Interviewer: The target is a NIPSNAP domain-containing protein from Pedobacter cryoconitis: MITCHLKYIIDPYQVPAFEAYGKKWIQIVNRLGGQHHGYFMPGEGANNIAFALFSFPSLTDYEYYRNQLLTDAESIETFKAAEQNKCIISYERTFVRPVFE

The starting design is an 80-residue minibinder: QSLFDQLSPEEQEAFIKRMGESYLIFAQKNFPGFDKKAFLKIFENEDLAREFGERALDLGQPTLSEHEAFLEDLMRKANQ

Predicted starting complex, target first:
Amino acid sequence: MITCHLKYIIDPYQVPAFEAYGKKWIQIVNRLGGQHHGYFMPGEGANNIAFALFSFPSLTDYEYYRNQLLTDAESIETFKAAEQNKCIISYERTFVRPVFE
Amino acid sequence: QSLFDQLSPEEQEAFIKRMGESYLIFAQKNFPGFDKKAFLKIFENEDLAREFGERALDLGQPTLSEHEAFLEDLMRKANQ
């Protein structure tokens, strides 16, 4: 299992736009063979930090997903919307080992 | 060690080919003035083709401009 962790630094004046972005990615990841664990919006504390977690069964499945993003119309629209809205200032993607027990 | 390094050499080569083909189609559709000849030169250099594969797999959920910047950086290197 490959688990991807994303930390976003977002524009605090663009939180609704970023939330819409996250909802799109939940649908896209789930449709393209992953399991999205959700977007985690600012609550208490910093007003500009958000997280996301999603998983794929294998590195091969993640590789397929990354390739499909380049030809999937909804993914491309989501890339364009993030560019237009400028809701994401920066992000860091890391792969993590999940533990459930 | 990168996710790309966890692939076998055969898997690495296949990934570079698939992503190269997909990025070519994507860039021609989305980036006005995209230089196909400059892009294809990346894959004539084994070290640059490997760098392409590693960085393409490492991109998270990039914006359109981040995709373009990634390609432009590698095309610049390939044409020096």
């Amino acid at each position: 299992m490959i688990t991807c962790h994303l930390k976003y630094i977002i524009d605090p004046y663009q939180v609704p736009a970023f939330e819409a972005y996250g909802k799109k990615w939940i649908q896209i990841v789930n449709r393209l063979g992953g399991q999205h664990h959700g977007y985690f919006m600012p609550g208490e504390g910093a007003n500009n930090i958000a997280f996301a977690l999603f998983s794929f069964p294998s590195l091969t499945d993640y590789e397929y997903y990354r390739n499909q993003l380049l030809t999937d119309a909804e993914s491309i629209e989501t890339f364009k919307a993030a560019e237009q809205n400028k809701c994401i200032i920066s992000y860091e993607r890391t792969f993590v080992r999940p533990v459930f027990e | 060690q990168s996710l790309f390094d966890q692939l076998s050499p055969e898997e690495q080569e296949a990934f570079i080919k698939r992503m190269g083909e997909s990025y070519l189609i994507f860039a021609q559709k989305n980036f006005p003035g995209f230089d196909k000849k400059a892009f294809l030169k990346i894959f004539e250099n084994e070290d640059l083709a490997r760098e392409f594969g590693e960085r393409a797999l490492d991109l998270g959920q990039p914006t359109l401009s981040e995709h373009e910047a990634f390609l432009e950086d590698l095309m610049r290197k390939a044409n020096q």

Where do they meet?

Designer: All structures and binding outcomes here come from computation, not measurement. The binder's first helix lies against target Glu63, Asn67 and Leu70. Its third helix and the following loop hydrogen-bond to target Arg66 and Arg93, while its fourth helix meets target Phe79 and Glu83.

Interviewer: What does the binder substitution Q61E do?

Designer: Loop residue Gln61 hydrogen-bonds to target Tyr8, Tyr21 and Tyr39 and touches Trp25. Predicted binding is about the same. Glutamate keeps only the Tyr8 bond and rests against target Leu6 and Trp25, suggesting the full network is dispensable.

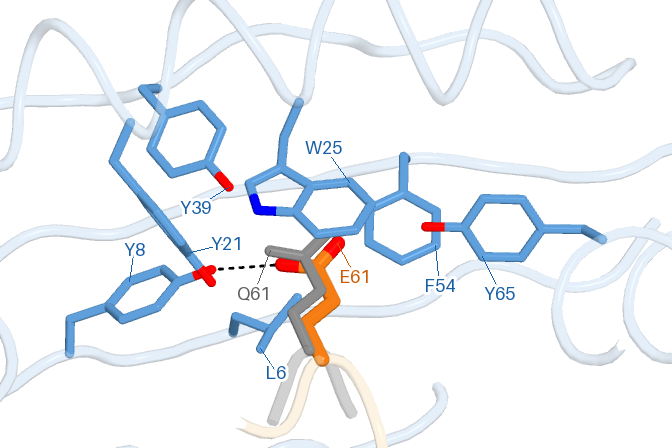
Q61E, with the old side chain gray, the new one orange, and target residues including Tyr8, Tyr21 and Trp25 blue. In every panel, a dashed line is a polar contact in that particular model; the description keeps to bonds found in a majority of the models.

Interviewer: And L3A with S22I?

Designer: Binder Leu3 nestles against target Leu59, Tyr62 and Phe95, while Ser22 in the first helix bonds to target Asn67 and touches Leu70. The pair brings a large predicted loss. The binder can no longer be placed reliably. Lost hydrophobic packing or the missing hydroxyl could be responsible.

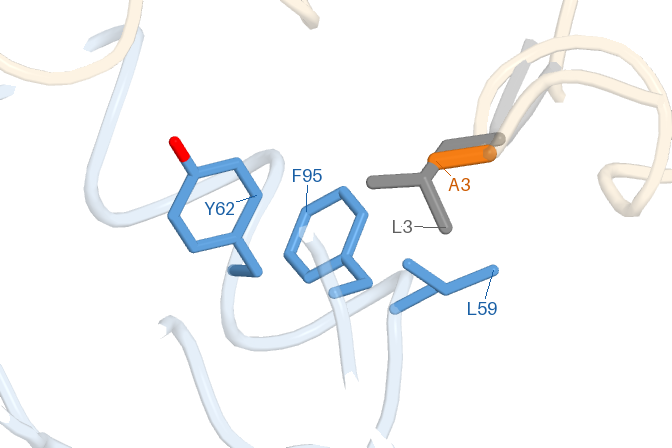
L3A beside target Leu59, Tyr62 and Phe95.

Interviewer: What about R18K with P62W?

Designer: Arg18, in the binder's first helix, forms a salt bridge with target Glu63 and a backbone bond to Asn67. Loop residue Pro62 grazes target Phe79 and Tyr91. The design is level by the score. Lysine touches target Asn67, and tryptophan reaches target Tyr21, Ile88, Ser90 and Tyr91, perhaps offsetting the lost salt bridge and binder Gln61's lost side-chain bonds.

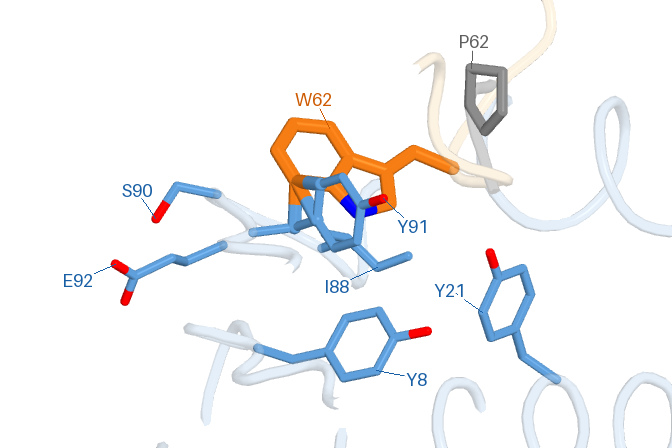
P62W beside target Tyr21, Ile88 and Tyr91.

Interviewer: How does Y23L fare?

Designer: Tyr23, in the same helix as Arg18, leans on target Leu70. The design is predicted to bind worse. Leucine keeps that contact, but binder Leu57 loses its bond to target Arg66, which may outweigh a new bond from binder Glu66 to target Tyr91.

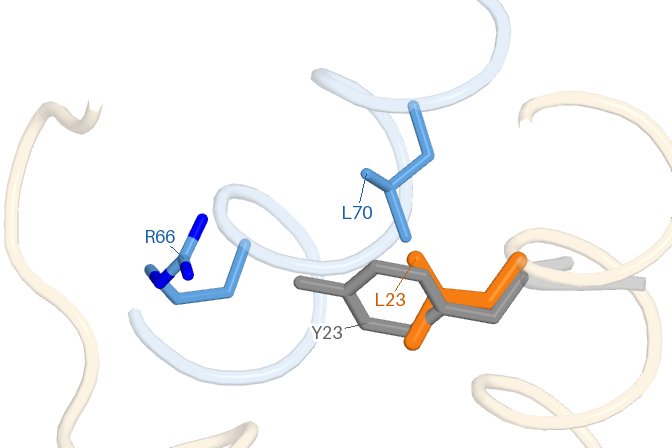
Y23L near target Arg66 and Leu70.

Interviewer: And L57Y?

Designer: Leu57, in the third helix, touches target Tyr62 and bonds through its backbone to Arg66. Tyrosine is inferior by the score. It still touches Tyr62 and makes its backbone bond there, while binder Gly60 picks up Arg66. The larger ring may shift this segment unfavorably.

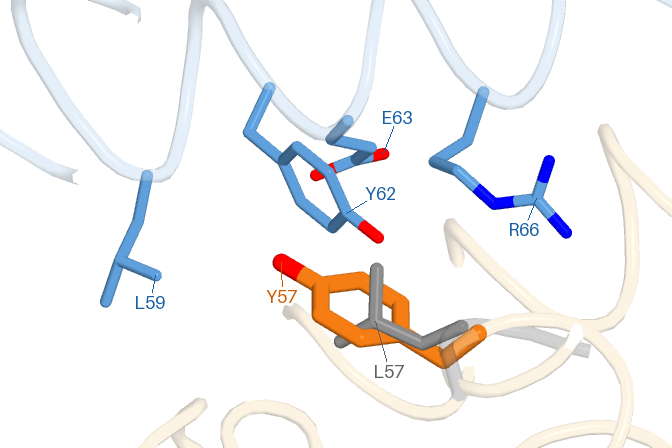
L57Y beside target Tyr62 and Arg66.

Interviewer: What happens with A56V and H67N together?

Designer: Ala56, in the third helix, makes a backbone bond to target Arg66, and His67, in the fourth, lies against target Phe79. This design is less likely to bind, by the model. Valine keeps the bond, but asparagine finds no stable partner, and binder Asn30 loses its bond to target Lys80. Either substitution could be to blame.

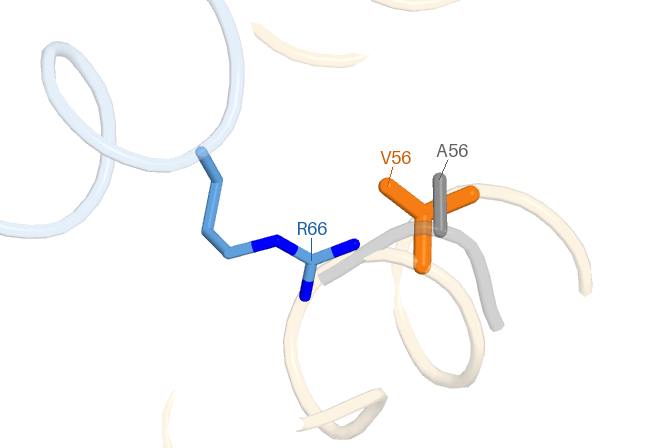
A56V beside target Arg66.

Interviewer: And F26L?

Designer: Phe26, in the first helix, covers target Leu70 and Ile76. The prediction hardly moves. Leucine covers both too, so an aliphatic side chain seems sufficient.

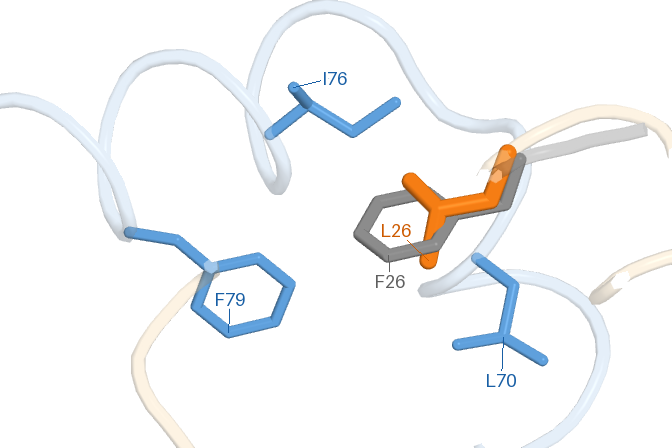
F26L near target Leu70, Ile76 and Phe79.

Interviewer: What does P62G do?

Designer: The current lead is still the starting design, where Pro62 only brushes the target. There is no clear predicted change. Glycine makes a backbone bond to target Tyr21, and binder Glu66 engages target Tyr91, possibly balancing the added flexibility.

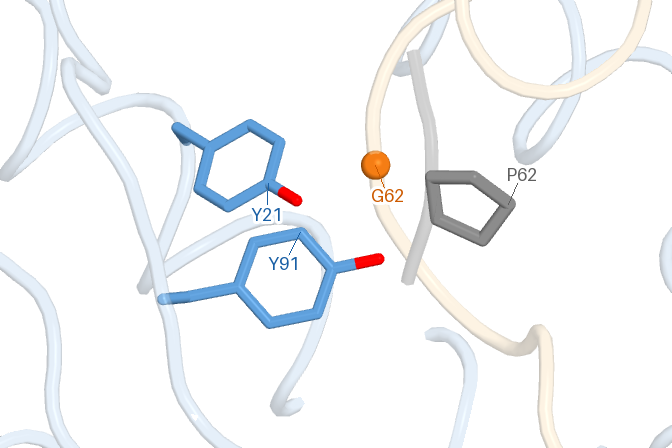
P62G near target Tyr21 and Tyr91.

Interviewer: How about Q61E with H67F?

Designer: Binder Gln61 bonds to the target's tyrosine cluster, and His67 touches target Phe79. The pair is predicted to bind far worse. Yet glutamate bonds to the same tyrosines, and phenylalanine touches target Leu70 and Phe79, so the contacts offer no explanation. Since Q61E alone is neutral, suspicion falls on H67F or the combination.

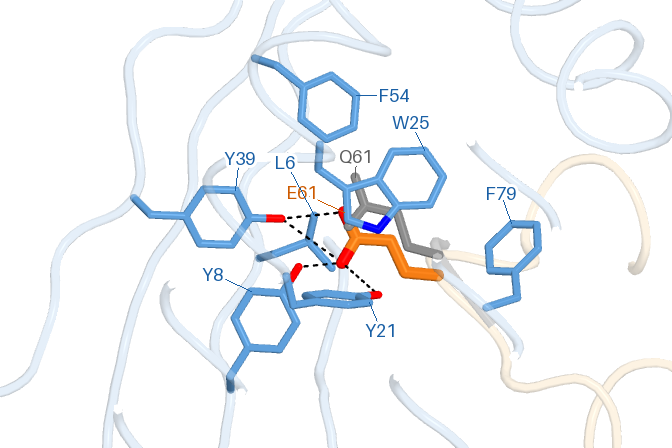
Q61E among target Tyr8, Tyr21, Trp25 and Tyr39.

Interviewer: And Q61W?

Designer: This replaces the same glutamine, with its tyrosine bonds and contact with target Trp25. It is a predicted gain and becomes the current lead. Tryptophan only skims target Arg66, Phe79 and Tyr91. Elsewhere, binder Leu3 reaches target Ile2 and binder Leu59 gains a backbone bond to target Arg93, although binder Asp58 loses its salt bridge and Asn30 its hydrogen bond. The benefit may come from a resettled interface.

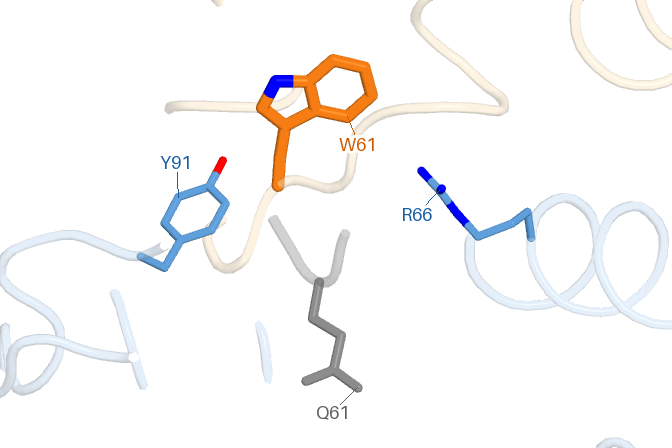
Q61W near target Arg66 and Tyr91, with the old binder overlaid on the new pose.

Interviewer: With Trp61 in place, what does L59S do?

Designer: The binder's loop residue Leu59 bonds through its backbone to target Arg66 and Arg93. Serine is superior by the score and is carried forward. Both bonds persist, so the contacts don't explain the gain. A small polar side chain may simply sit better beside charged arginines.

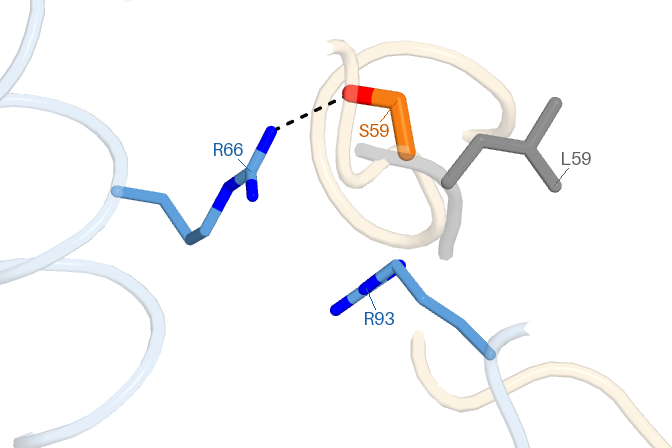
L59S beside target Arg66 and Arg93.

Interviewer: And P62G in this background?

Designer: Binder Pro62 now sits against target Tyr21, Ile88 and Tyr91. Here the substitution is a predicted loss. Glycine makes only glancing contacts. Proline appears expendable when loosely placed, but valuable once its ring is packed.

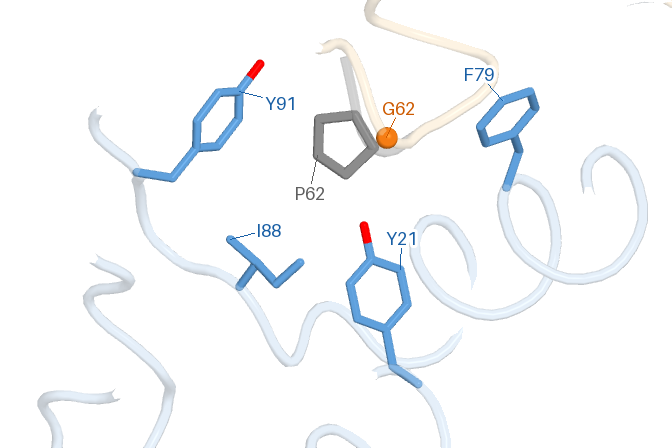
P62G near target Tyr21, Ile88 and Tyr91.

Interviewer: What about D58A?

Designer: Asp58 ends the third helix, with a backbone bond to target Arg93. With alanine, the design is less likely to bind, by the model. The bond survives, so the cost may lie in removing a negative charge near the arginine, even without a salt bridge.

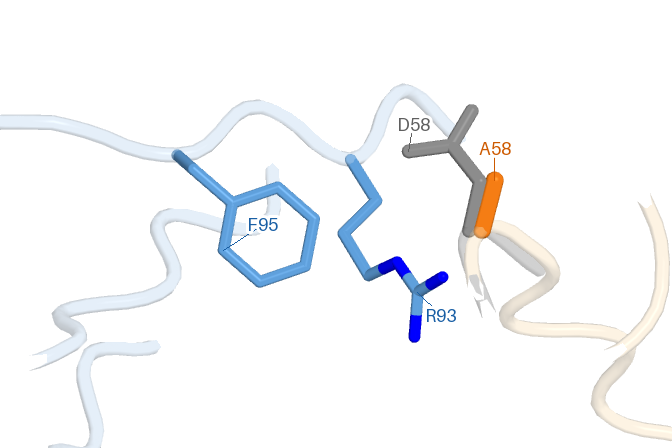
D58A beside target Arg93 and Phe95.

Interviewer: And H67F alone?

Designer: Binder His67 still rests on target Phe79. Phenylalanine is predicted to destabilize the complex greatly. It touches target Leu70 instead, while binder Met19 loses Leu70 and binder Phe26 loses Phe79. The larger, nonpolar ring probably disrupts its neighbors' packing.

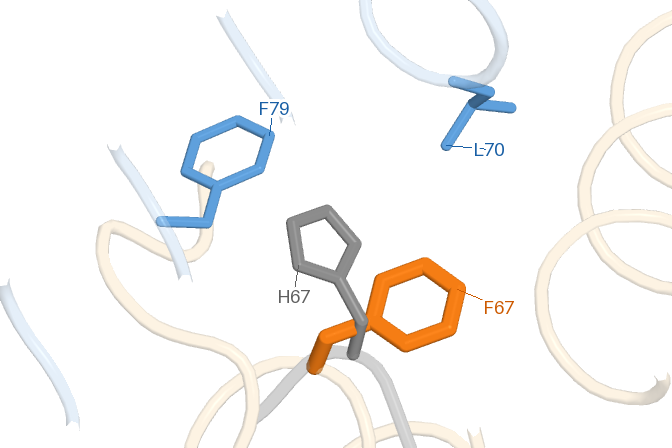
H67F near target Leu70 and Phe79.

Interviewer: How do L7G and T63M fare together?

Designer: Both sit in binder loops. Leu7 touches target Leu59, while Thr63 touches target Ala82 and hydrogen-bonds to Glu83. The design is predicted to bind better and becomes the current lead. Glycine nearly loses contact, and methionine lies against Ala82 and Glu83 without the bond. Binder Glu66 gains packing with target Tyr91, while binder Arg18 loses its salt bridge. This comparison cannot divide the credit.

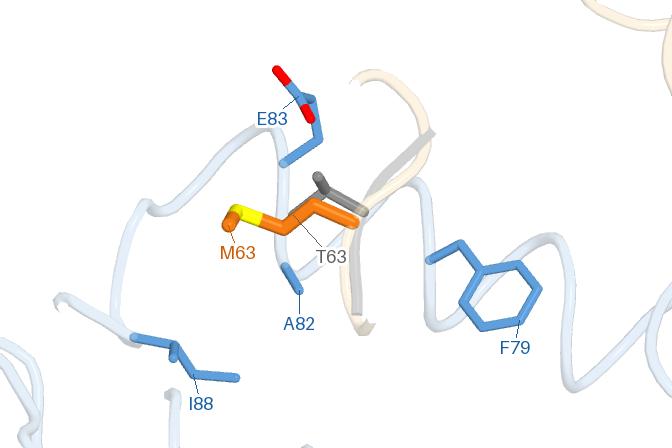
T63M near target Phe79, Ala82, Glu83 and Ile88.

Interviewer: What about M63T, keeping Gly7?

Designer: Binder Met63 covers target Ala82 and Glu83. Reverting it is a predicted loss. Threonine regains the Glu83 bond, but binder Phe26 loses target Phe79, and binder Glu66 loses its bond to target Tyr91. Methionine therefore contributes, probably because its long nonpolar side chain supports the surrounding fit.

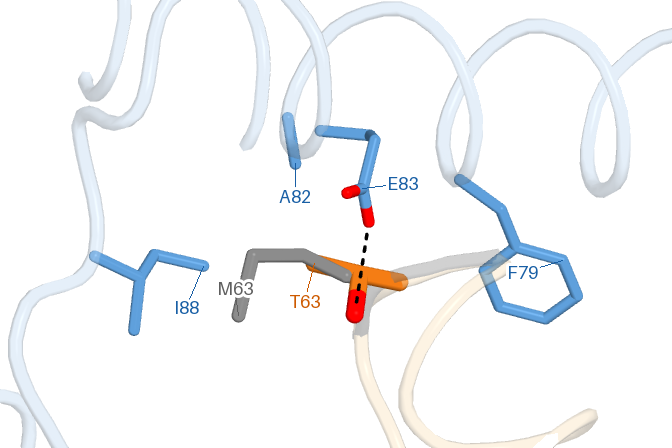
M63T near target Phe79, Ala82, Glu83 and Ile88.

Interviewer: Which design is best overall?

Designer: The one carrying L7G, L59S, Q61W and T63M: QSLFDQGSPEEQEAFIKRMGESYLIFAQKNFPGFDKKAFLKIFENEDLAREFGERALDSGWPMLSEHEAFLEDLMRKANQ

It is predicted to bind far better than the start, with a confidently modelled interface.

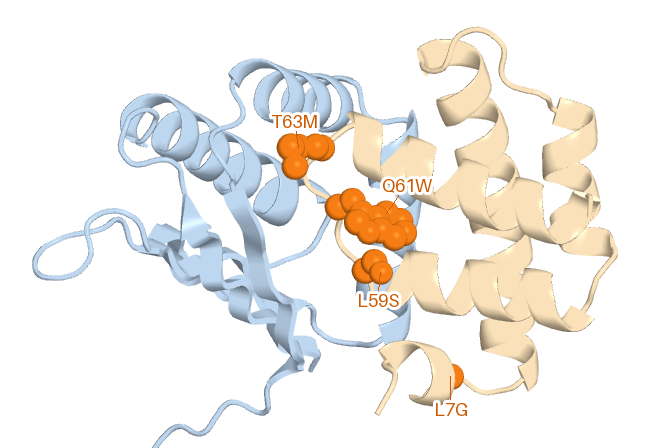
The final complex, with the target pale blue, the binder pale orange and the substituted side chains as orange spheres.

Interviewer: So what does this target want from a binder?

Designer: The predictions favor hydrophobic packing around a backbone-bonded core. Binder Leu3 covers target Ile2, Tyr62 and Phe95. Binder Met19, Tyr23 and Phe26 surround target Leu70, with Ser22 bonding to target Asn67. The backbone of binder residues 56 to 59 holds target Arg66 and Arg93, preferably with leucine at 57, an acidic residue at 58 and small, polar serine at 59. Further along the binder, the predictions favor tryptophan at 61, a packed proline at 62, methionine at 63 and histidine at 67, against target Phe79.

They tolerate leucine at 26, but disfavor leucine at 23, tyrosine at 57, glycine in place of a packed Pro62, and A56V with H67N. Most strongly, they argue against phenylalanine at 67 and L3A with S22I.